The target is a DUF4160 domain-containing protein.

Target sequence: MPVVLRVNGYKFWFYEADVNGPPHVHVGREGKEAKFWLDPIREARAGRFKSFELSDIKRIIEDNHAFLLAAWESEKSKHVNS

Starting nanobody, numbered sequentially along the chain: QVQLQESGGGLVQAGDSLRLSCAASGRPIAALYMGWFRQAPGKEREFVAASVSTTFYADSVKGRFTISRNNAKNTVYLQMNSLKPEDTAVYYCVASRVFDDGAVSRPSAYDYWGQGTQVTVSS

This is the structural model for those sequences.
């Protein structure tokens, strides 16, 4: 799956299998992985991240919200079988 | 397949303003990390400005240049005010599908490049 954002060592990506569902993003760093909904922005799965890391991740998502939603929609458009 | 076409370059005098345009096709610019590089004769490509949700500028152009977007026209602009002879260069529009905060000023971070538009600033 393509990484779409790298900020402060966090990687953000989508899975192709997920694009027919509600918008969300996976985020990882140092072997940890979390999931956030994008509409509205809300933690879906904390994974092994600590509270301060999840707060930082949420701020990054808020700062890049329009880009992440547009990138999600671009991936969804590639999969006409929605 | 993203394609980029610059326009708006030309010959101006020091102190003048110019606005460059970059029309994109193949992908909405909302889903692109876009920017501008420039290359003066005999020099390496130099980062000028970039835009995602935030904007980034080279120190040499801060306060004089402004990057902006019109999503409806799928176009990115570079407004260049208070132009100096040192701004003379070919200006390239650039884009990537990936934003990487550690690579903003690196040419290798951008997969798509326009053909360039010449800006010449005379004394």
């Amino acid at each position: 799956m393509p990484v779409v954002l790298r900020v402060n060592g966090y990687k953000f990506w989508f899975y192709e299998a997920d694009v027919n569902g509600p918008p969300h993003v996976h985020v990882g760093r140092e072997g940890k992985e979390a999931k956030f909904w994008l509409d509205p922005i809300r933690e879906a799965r904390a994974g092994r991240f600590k509270s301060f890391e999840l707060s930082d991740i949420k701020r990054i998502i808020e700062d890049n919200h329009a880009f992440l939603l547009a990138a999600w929609e671009s991936e969804k458009s590639k999969h006409v079988n929605s | 397949q993203v394609q980029l076409q610059e326009s708006g370059g030309g010959l101006v005098q020091a102190g003048d303003s110019l606005r460059l345009s970059c029309a994109a096709s193949g992908r909405p610019i909302a889903a692109l990390y876009m920017g501008w590089f420039r290359q003066a004769p005999g020099k390496e490509r130099e980062f000028v400005a970039a835009s995602v949700s935030t904007t980034f500028y080279a120190d040499s152009v801060k306060g004089r240049f402004t990057i902006s977007r019109n999503n409806a026209k799928n176009t990115v602009y570079l407004q260049m005010n208070s132009l100096k002879p040192e701004d003379t260069a070919v200006y390239y529009c650039v884009a990537s599908r990936v934003f990487d905060d550690g690579a903003v000023s690196r040419p290798s971070a951008y997969d798509y490049w326009g053909q360039g538009t010449q800006v010449t600033v005379s004394s």

Every structure and outcome here was computed, and none comes from measurement.

## Variant 1: positions 31 and 100

Threonine in place of the nanobody's Ala31 and glutamate in place of Asp100 were predicted to diminish binding greatly. Ala31, in CDR1, had rested against the target's helical Ala70, and Asp100, in CDR3, against Arg6 on a target strand. The variant had no reliable pose, so new contacts could not be read. Both side chains grew, making crowding a possible cause. The starting design was kept.

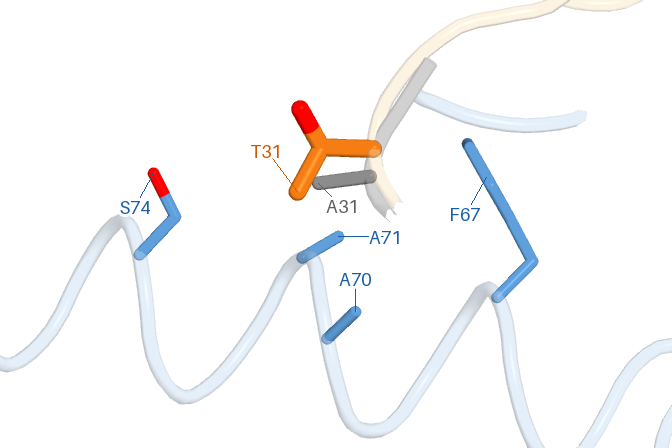
Threonine in place of Ala31, with the old side chain gray, the new one orange, and target Phe67, Ala70, Ala71 and Ser74 blue. In every panel, a dashed line is a polar contact in that particular model; only those that persist from model to model count as bonds in the text.

## Variant 2: positions 56, 98 and 101

With tyrosine in place of Phe56, phenylalanine in place of Val98 and leucine in place of Asp101, predicted affinity fell steeply. CDR2 position 56 made no lasting contact in either form. In CDR3, Phe98 reached target Val3 as well as Val4, while Leu101 kept aspartate's contacts with target Arg6 and Val7 but lost its hydrogen bond to the Asn8 backbone. Binder Val52 also left target Phe67. These losses may have outweighed the added packing, and the starting design stayed.

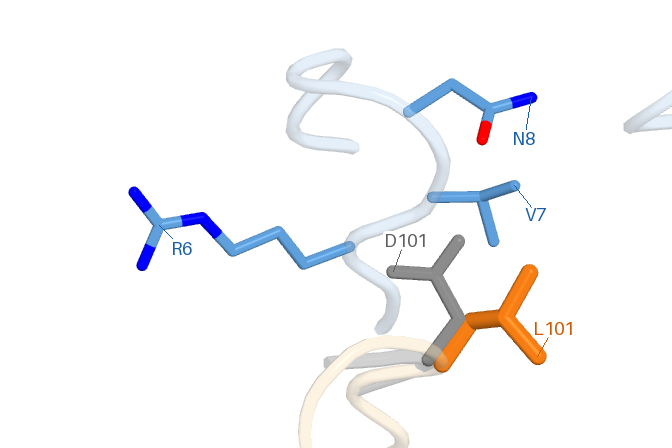
Leucine in place of Asp101, beside target Arg6, Val7 and Asn8.

## Variant 3: positions 27 and 33

Phenylalanine in place of Arg27 and leucine in place of Tyr33, both in CDR1, were predicted to boost binding greatly. Arg27 had sat near the like-charged target Lys78, whereas Phe27 lay against target Ser74. Position 33 only grazed target Phe67 before and after. Elsewhere, binder Ser53 settled against target Asn64, binder Phe99 traded target Val7 for Phe67, and binder Asp101 lost its bond to target Asn8. Relief of repulsion or a better fit around the smaller leucine could have contributed. This became the best design so far.

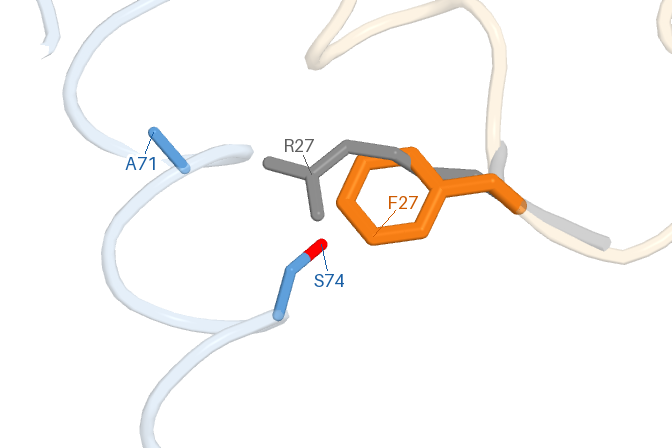
Phenylalanine in place of Arg27, with target Ala71 and Ser74.

## Variant 4: positions 53, 99 and 101

Lysine in place of Ser53, tryptophan in place of Phe99 and glutamate in place of Asp101 were predicted to be severely damaging and were dropped. Ser53, in CDR2, had hydrogen-bonded to target Asn64. Phe99 had paired backbone to backbone with target Val4 and Arg6, and Asp101 with Arg6. No dependable pose emerged; perhaps the larger side chains prevented the close approach these bonds require.

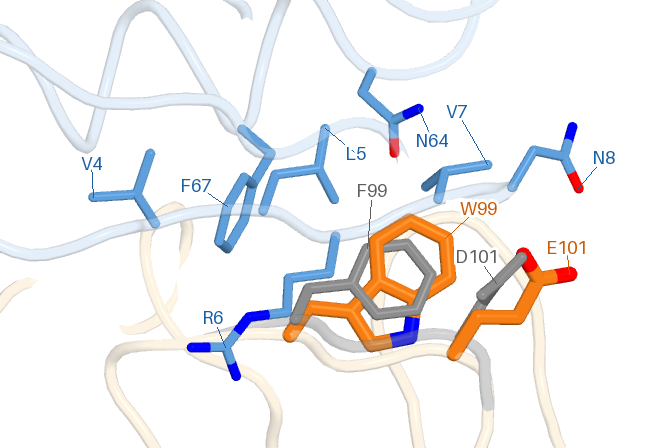
Tryptophan in place of Phe99 and glutamate in place of Asp101, with target Val4 to Asn8, Asn64 and Phe67.

## Variant 5: positions 31, 98 and 99

Asparagine in place of Ala31, tryptophan in place of Val98 and histidine in place of Phe99 made predicted affinity fall far below that of the best design so far. Ala31 had touched target Ala70, Val98 had skimmed target Val3 and Val4, and Phe99 had packed against target Leu5 and Phe67. The new arrangement was uncertain. Added polarity beside these nonpolar residues, or tryptophan's bulk, may have interfered, and nothing was retained.

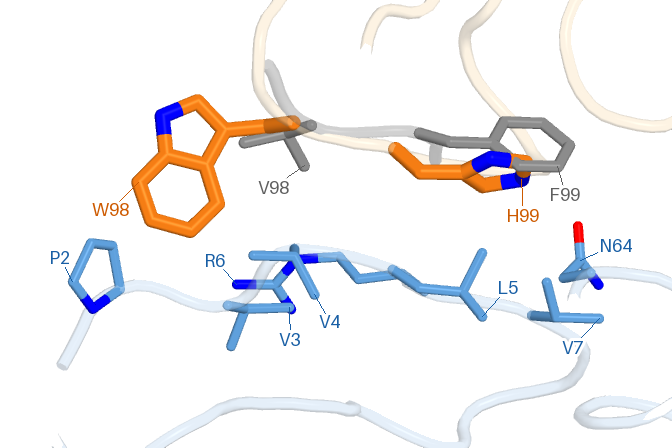
Histidine in place of Phe99 and tryptophan in place of Val98, overlaid on the earlier pose near target Pro2 to Val7 and Asn64.

## Variant 6: positions 33, 97 and 100

This variant carried aspartate in place of Leu33, glutamine in place of Arg97 and glutamate in place of Asp100, and its predicted affinity fell sharply. Glutamine removed a CDR3 positive charge near target Lys78, yet the complex could not be modelled with confidence. A carboxylate beside target Phe67 may have been costly, as may a longer side chain against target Arg6. The variant was set aside.

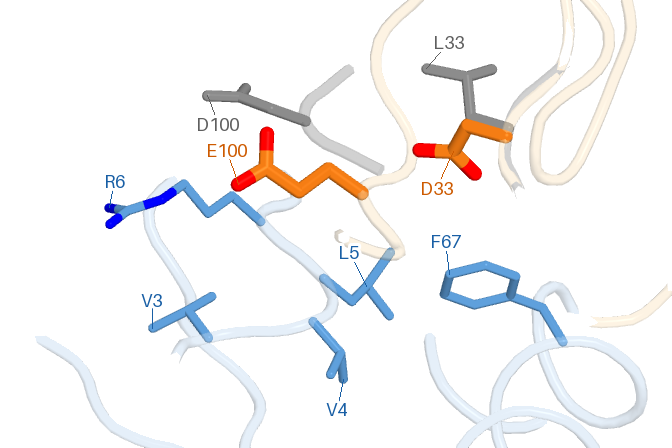
Glutamate in place of Asp100 and aspartate in place of Leu33, overlaid on the earlier pose with target Val3 to Arg6 and Phe67.

## Variant 7: positions 27 and 30

Arginine in place of Phe27 and serine in place of Ala30 were predicted to be tolerated, with binding about unchanged. Position 27 exchanged packing on target Ser74 for a salt bridge with Glu75, though it again lay near Lys78. Ser30, like alanine, only brushed target Ala66, Phe67 and Ala70. Restoring arginine at no apparent cost suggested that Leu33 mattered more than Phe27 in variant 3, which remained the best design so far.

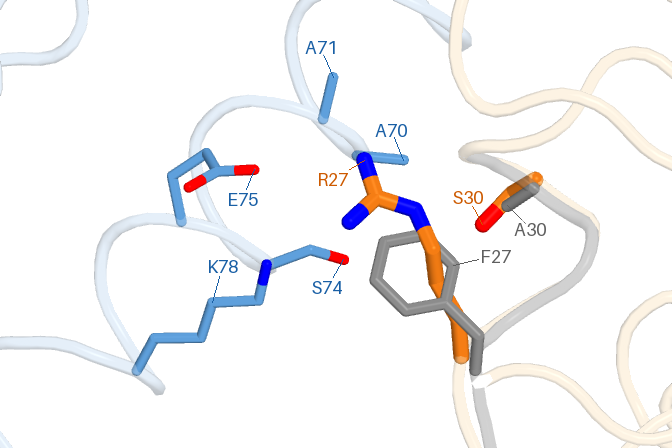
Arginine in place of Phe27 and serine in place of Ala30, with target Ala70, Ala71, Ser74, Glu75 and Lys78.

## Variant 8: positions 31 and 33

Arginine in place of Ala31, paired with valine in place of Leu33, was predicted to diminish binding strongly. Arg31 extended from target Ala70 to Ser74, which binder Phe27 no longer touched, suggesting competition for space. Val33 packed more fully against target Phe67, and CDR3 regained contacts with target Val7 and Asn8. The contacts did not clearly explain so large a loss. Neither substitution was kept.

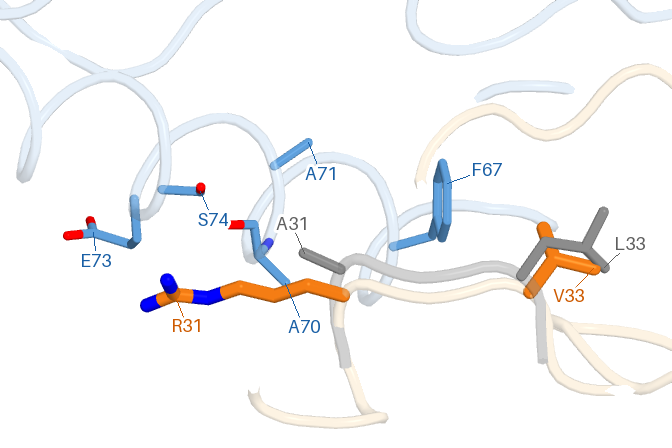
Arginine in place of Ala31 and valine in place of Leu33, with target Phe67, Ala70, Ala71, Glu73 and Ser74.

## Variant 9: positions 97, 100 and 101

CDR3 received tyrosine in place of Arg97, tyrosine in place of Asp100 and leucine in place of Asp101, a combination predicted to be highly damaging. The aspartates had lain along target Arg6 and Val7, and Arg97 near target Lys78. Without a trustworthy pose, the loss of negative charge near Arg6 and the added aromatic bulk were only candidate causes. The variant was discarded.

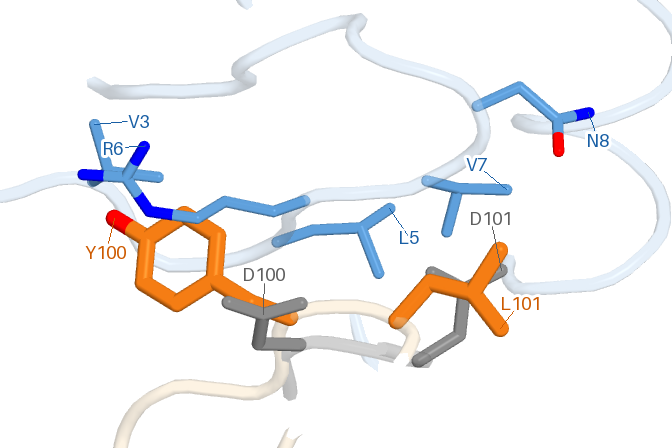
Tyrosine in place of Asp100 and leucine in place of Asp101, overlaid on the earlier pose with target Val3 and Leu5 to Asn8.

## Variant 10: positions 27 and 53

With arginine in place of Phe27 and valine in place of Ser53, predicted affinity held roughly steady. Arg27 kept the contact with target Ser74 and added a salt bridge to Glu75. Val53 still touched target Asn64 but had no hydroxyl for serine's hydrogen bond. That bond may have been dispensable, or its loss offset by the salt bridge. Variant 3 stayed the best design so far.

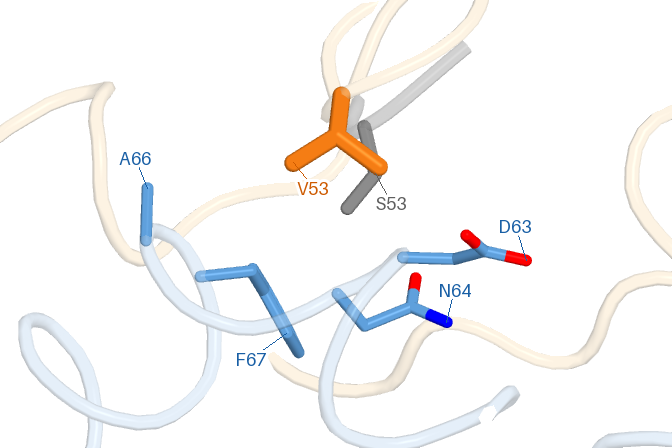
Valine in place of Ser53, near target Asp63, Asn64, Ala66 and Phe67.

## Variant 11: positions 27, 101 and 109

Arginine in place of Phe27, leucine in place of Asp101 and serine in place of Ala109 were predicted to be advantageous. Position 27 swapped target Ser74 for a salt bridge to Glu75, without a close approach to Lys78. Leu101 preserved backbone bonding to target Arg6 and packing against Val7, a plausible partner for a nonpolar side chain. CDR3 position 109 had no persistent contact either way, while binder Phe99 gained contact with target Asn64. No single substitution could be credited, and all three were carried forward in the new best design so far.

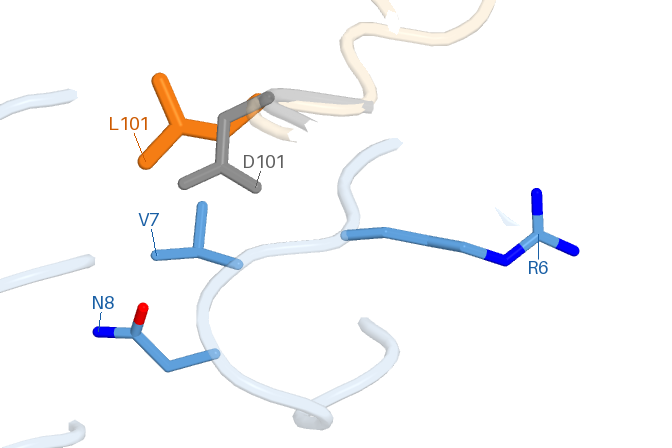
Leucine in place of Asp101, alongside target Arg6, Val7 and Asn8.

## Variant 12: positions 30 and 31

Serine in place of Ala30 and glycine in place of Ala31 brought a large fall in predicted affinity and were not adopted. No convincing bound structure resulted. Since Ser30 had been tolerated in variant 7, glycine was the likelier cause: it removed the methyl group that met target Ala70 and may have loosened CDR1.

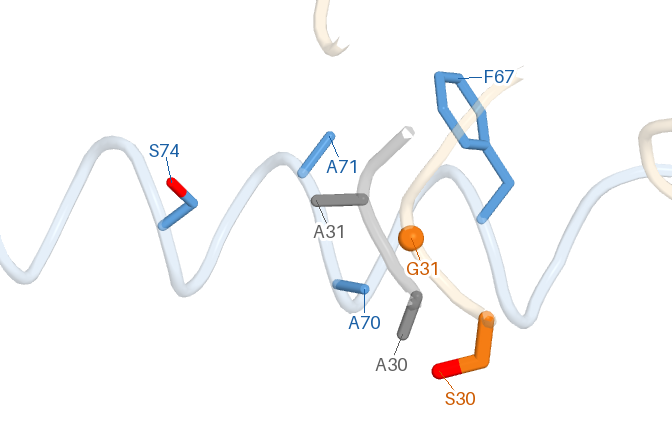
Glycine in place of Ala31 and serine in place of Ala30, with target Phe67, Ala70, Ala71 and Ser74.

## Variant 13: positions 27 and 31

Tyrosine in place of Arg27 and glycine in place of Ala31 were predicted to diminish binding severely. The pose was unresolved, but tyrosine lacked the charge for a salt bridge with target Glu75, and glycine had no side chain to offer target Ala70. The result fitted a preference for alanine at 31 without isolating it. Variant 11 was retained.

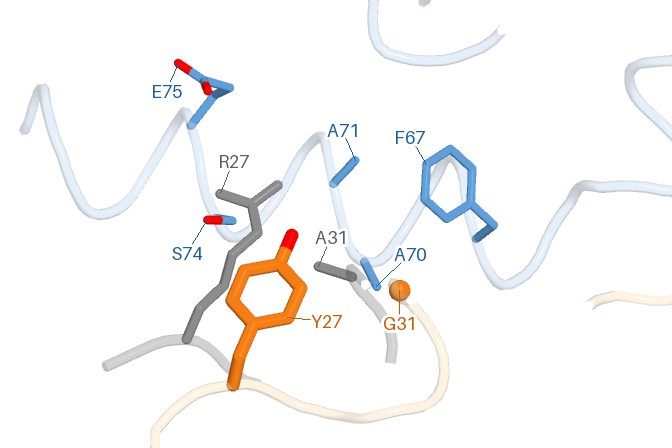
Tyrosine in place of Arg27 and glycine in place of Ala31, with target Phe67, Ala70, Ala71, Ser74 and Glu75.

## Variant 14: positions 53 and 97

With threonine in place of Ser53 and leucine in place of Arg97, predicted affinity fell. Thr53 kept serine's contacts with target Asn64, adding a hydrogen bond to the Asp63 backbone and packing against Phe67. Leu97 removed the like charge near target Lys78 and lightly touched Val4 and Phe67. These apparently favorable changes did not account for the decline, and neither substitution was kept.

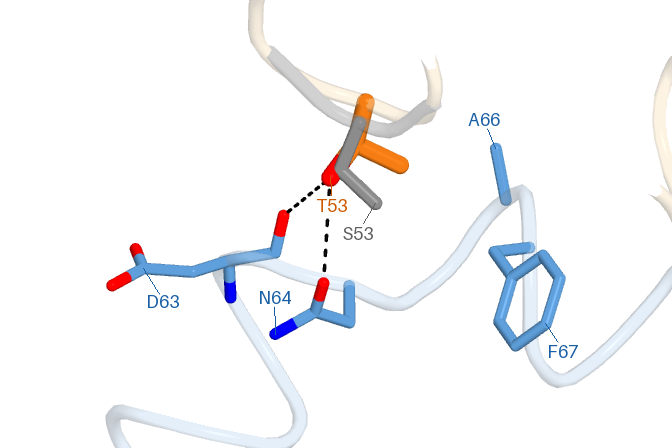
Threonine in place of Ser53, beside target Asp63, Asn64, Ala66 and Phe67.

## Variant 15: positions 99 and 101

Tyrosine in place of Phe99 and histidine in place of Leu101 left predicted affinity essentially level. Tyr99 lost contact with target Asn64 but still met Leu5 and Phe67, and His101 lay against target Val7 as leucine had. Backbone pairing with the target strand survived at both positions, which, with the conserved aromatic ring, probably explained the tolerance. Variant 11 remained the best design so far.

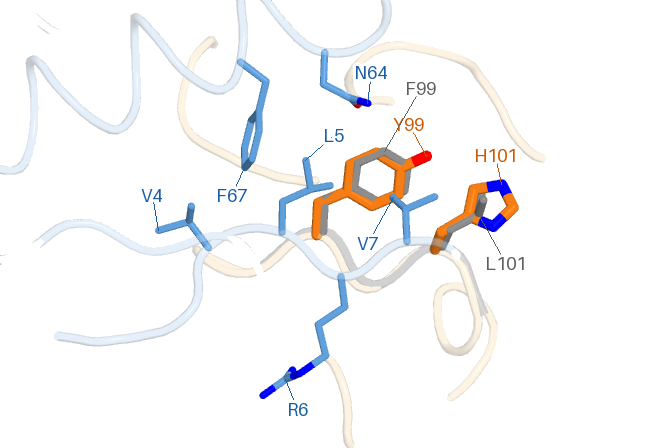
Tyrosine in place of Phe99 and histidine in place of Leu101, with target Val4 to Val7, Asn64 and Phe67.

## Variant 16: positions 32 and 99

Phenylalanine in place of Leu32 and serine in place of Phe99 were predicted to be very damaging and were rejected. CDR1 position 32 stayed at the fringe of target Phe67. Ser99 kept the backbone bonds and contact with Phe67 but lost target Leu5 and Asn64, and binder Ser53 lost its hydrogen bond to Asn64. New contacts from binder Arg27 to target Ser74 and binder Leu101 to target Leu5 apparently could not compensate, suggesting that the ring at 99 mattered.

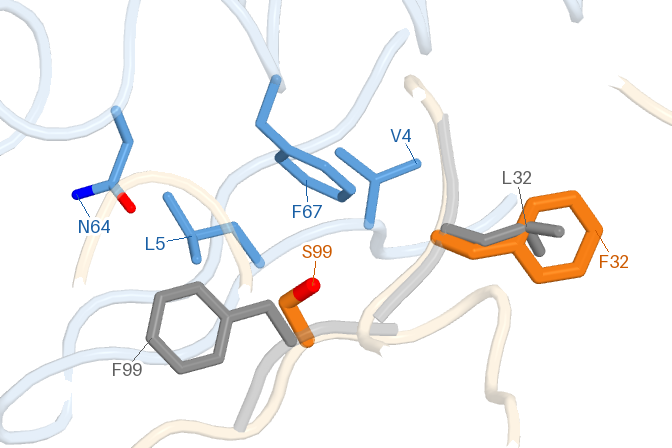
Serine in place of Phe99 and phenylalanine in place of Leu32, with target Val4, Leu5, Asn64 and Phe67.

## Overall result

Variant 11 was the best overall, with a confidently modelled interface and predicted affinity far above the start. It carried leucine in place of Tyr33, leucine in place of Asp101 and serine in place of Ala109.

Final sequence: QVQLQESGGGLVQAGDSLRLSCAASGRPIAALLMGWFRQAPGKEREFVAASVSTTFYADSVKGRFTISRNNAKNTVYLQMNSLKPEDTAVYYCVASRVFDLGAVSRPSSYDYWGQGTQVTVSS

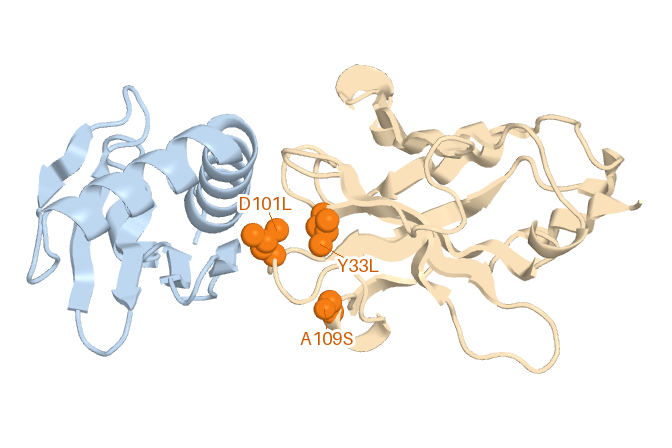
The whole final complex, with the target pale blue, the binder pale orange and side chains differing from the start as orange spheres.

The predictions favored a binder that engaged both the target's strand and its helix. Along the strand, binder positions 99 and 101 supplied backbone hydrogen bonds. Position 99 suited phenylalanine or tyrosine against target Leu5 and Phe67, position 101 accepted leucine or histidine against target Val7, and Asp100 stayed beside target Arg6. Along the helix, the favored design set Arg27 by target Glu75, Ala31 on target Ala70, Leu33 and Val52 near target Phe67, and a small residue at 53 against target Asn64.

The predictions disfavored variants that replaced binder Ala31, Arg97 or Asp100, or that put serine, histidine or tryptophan at 99, aspartate or valine at 33, or lysine at 53. Each of these substitutions came with others, so the individual preferences remain inferences.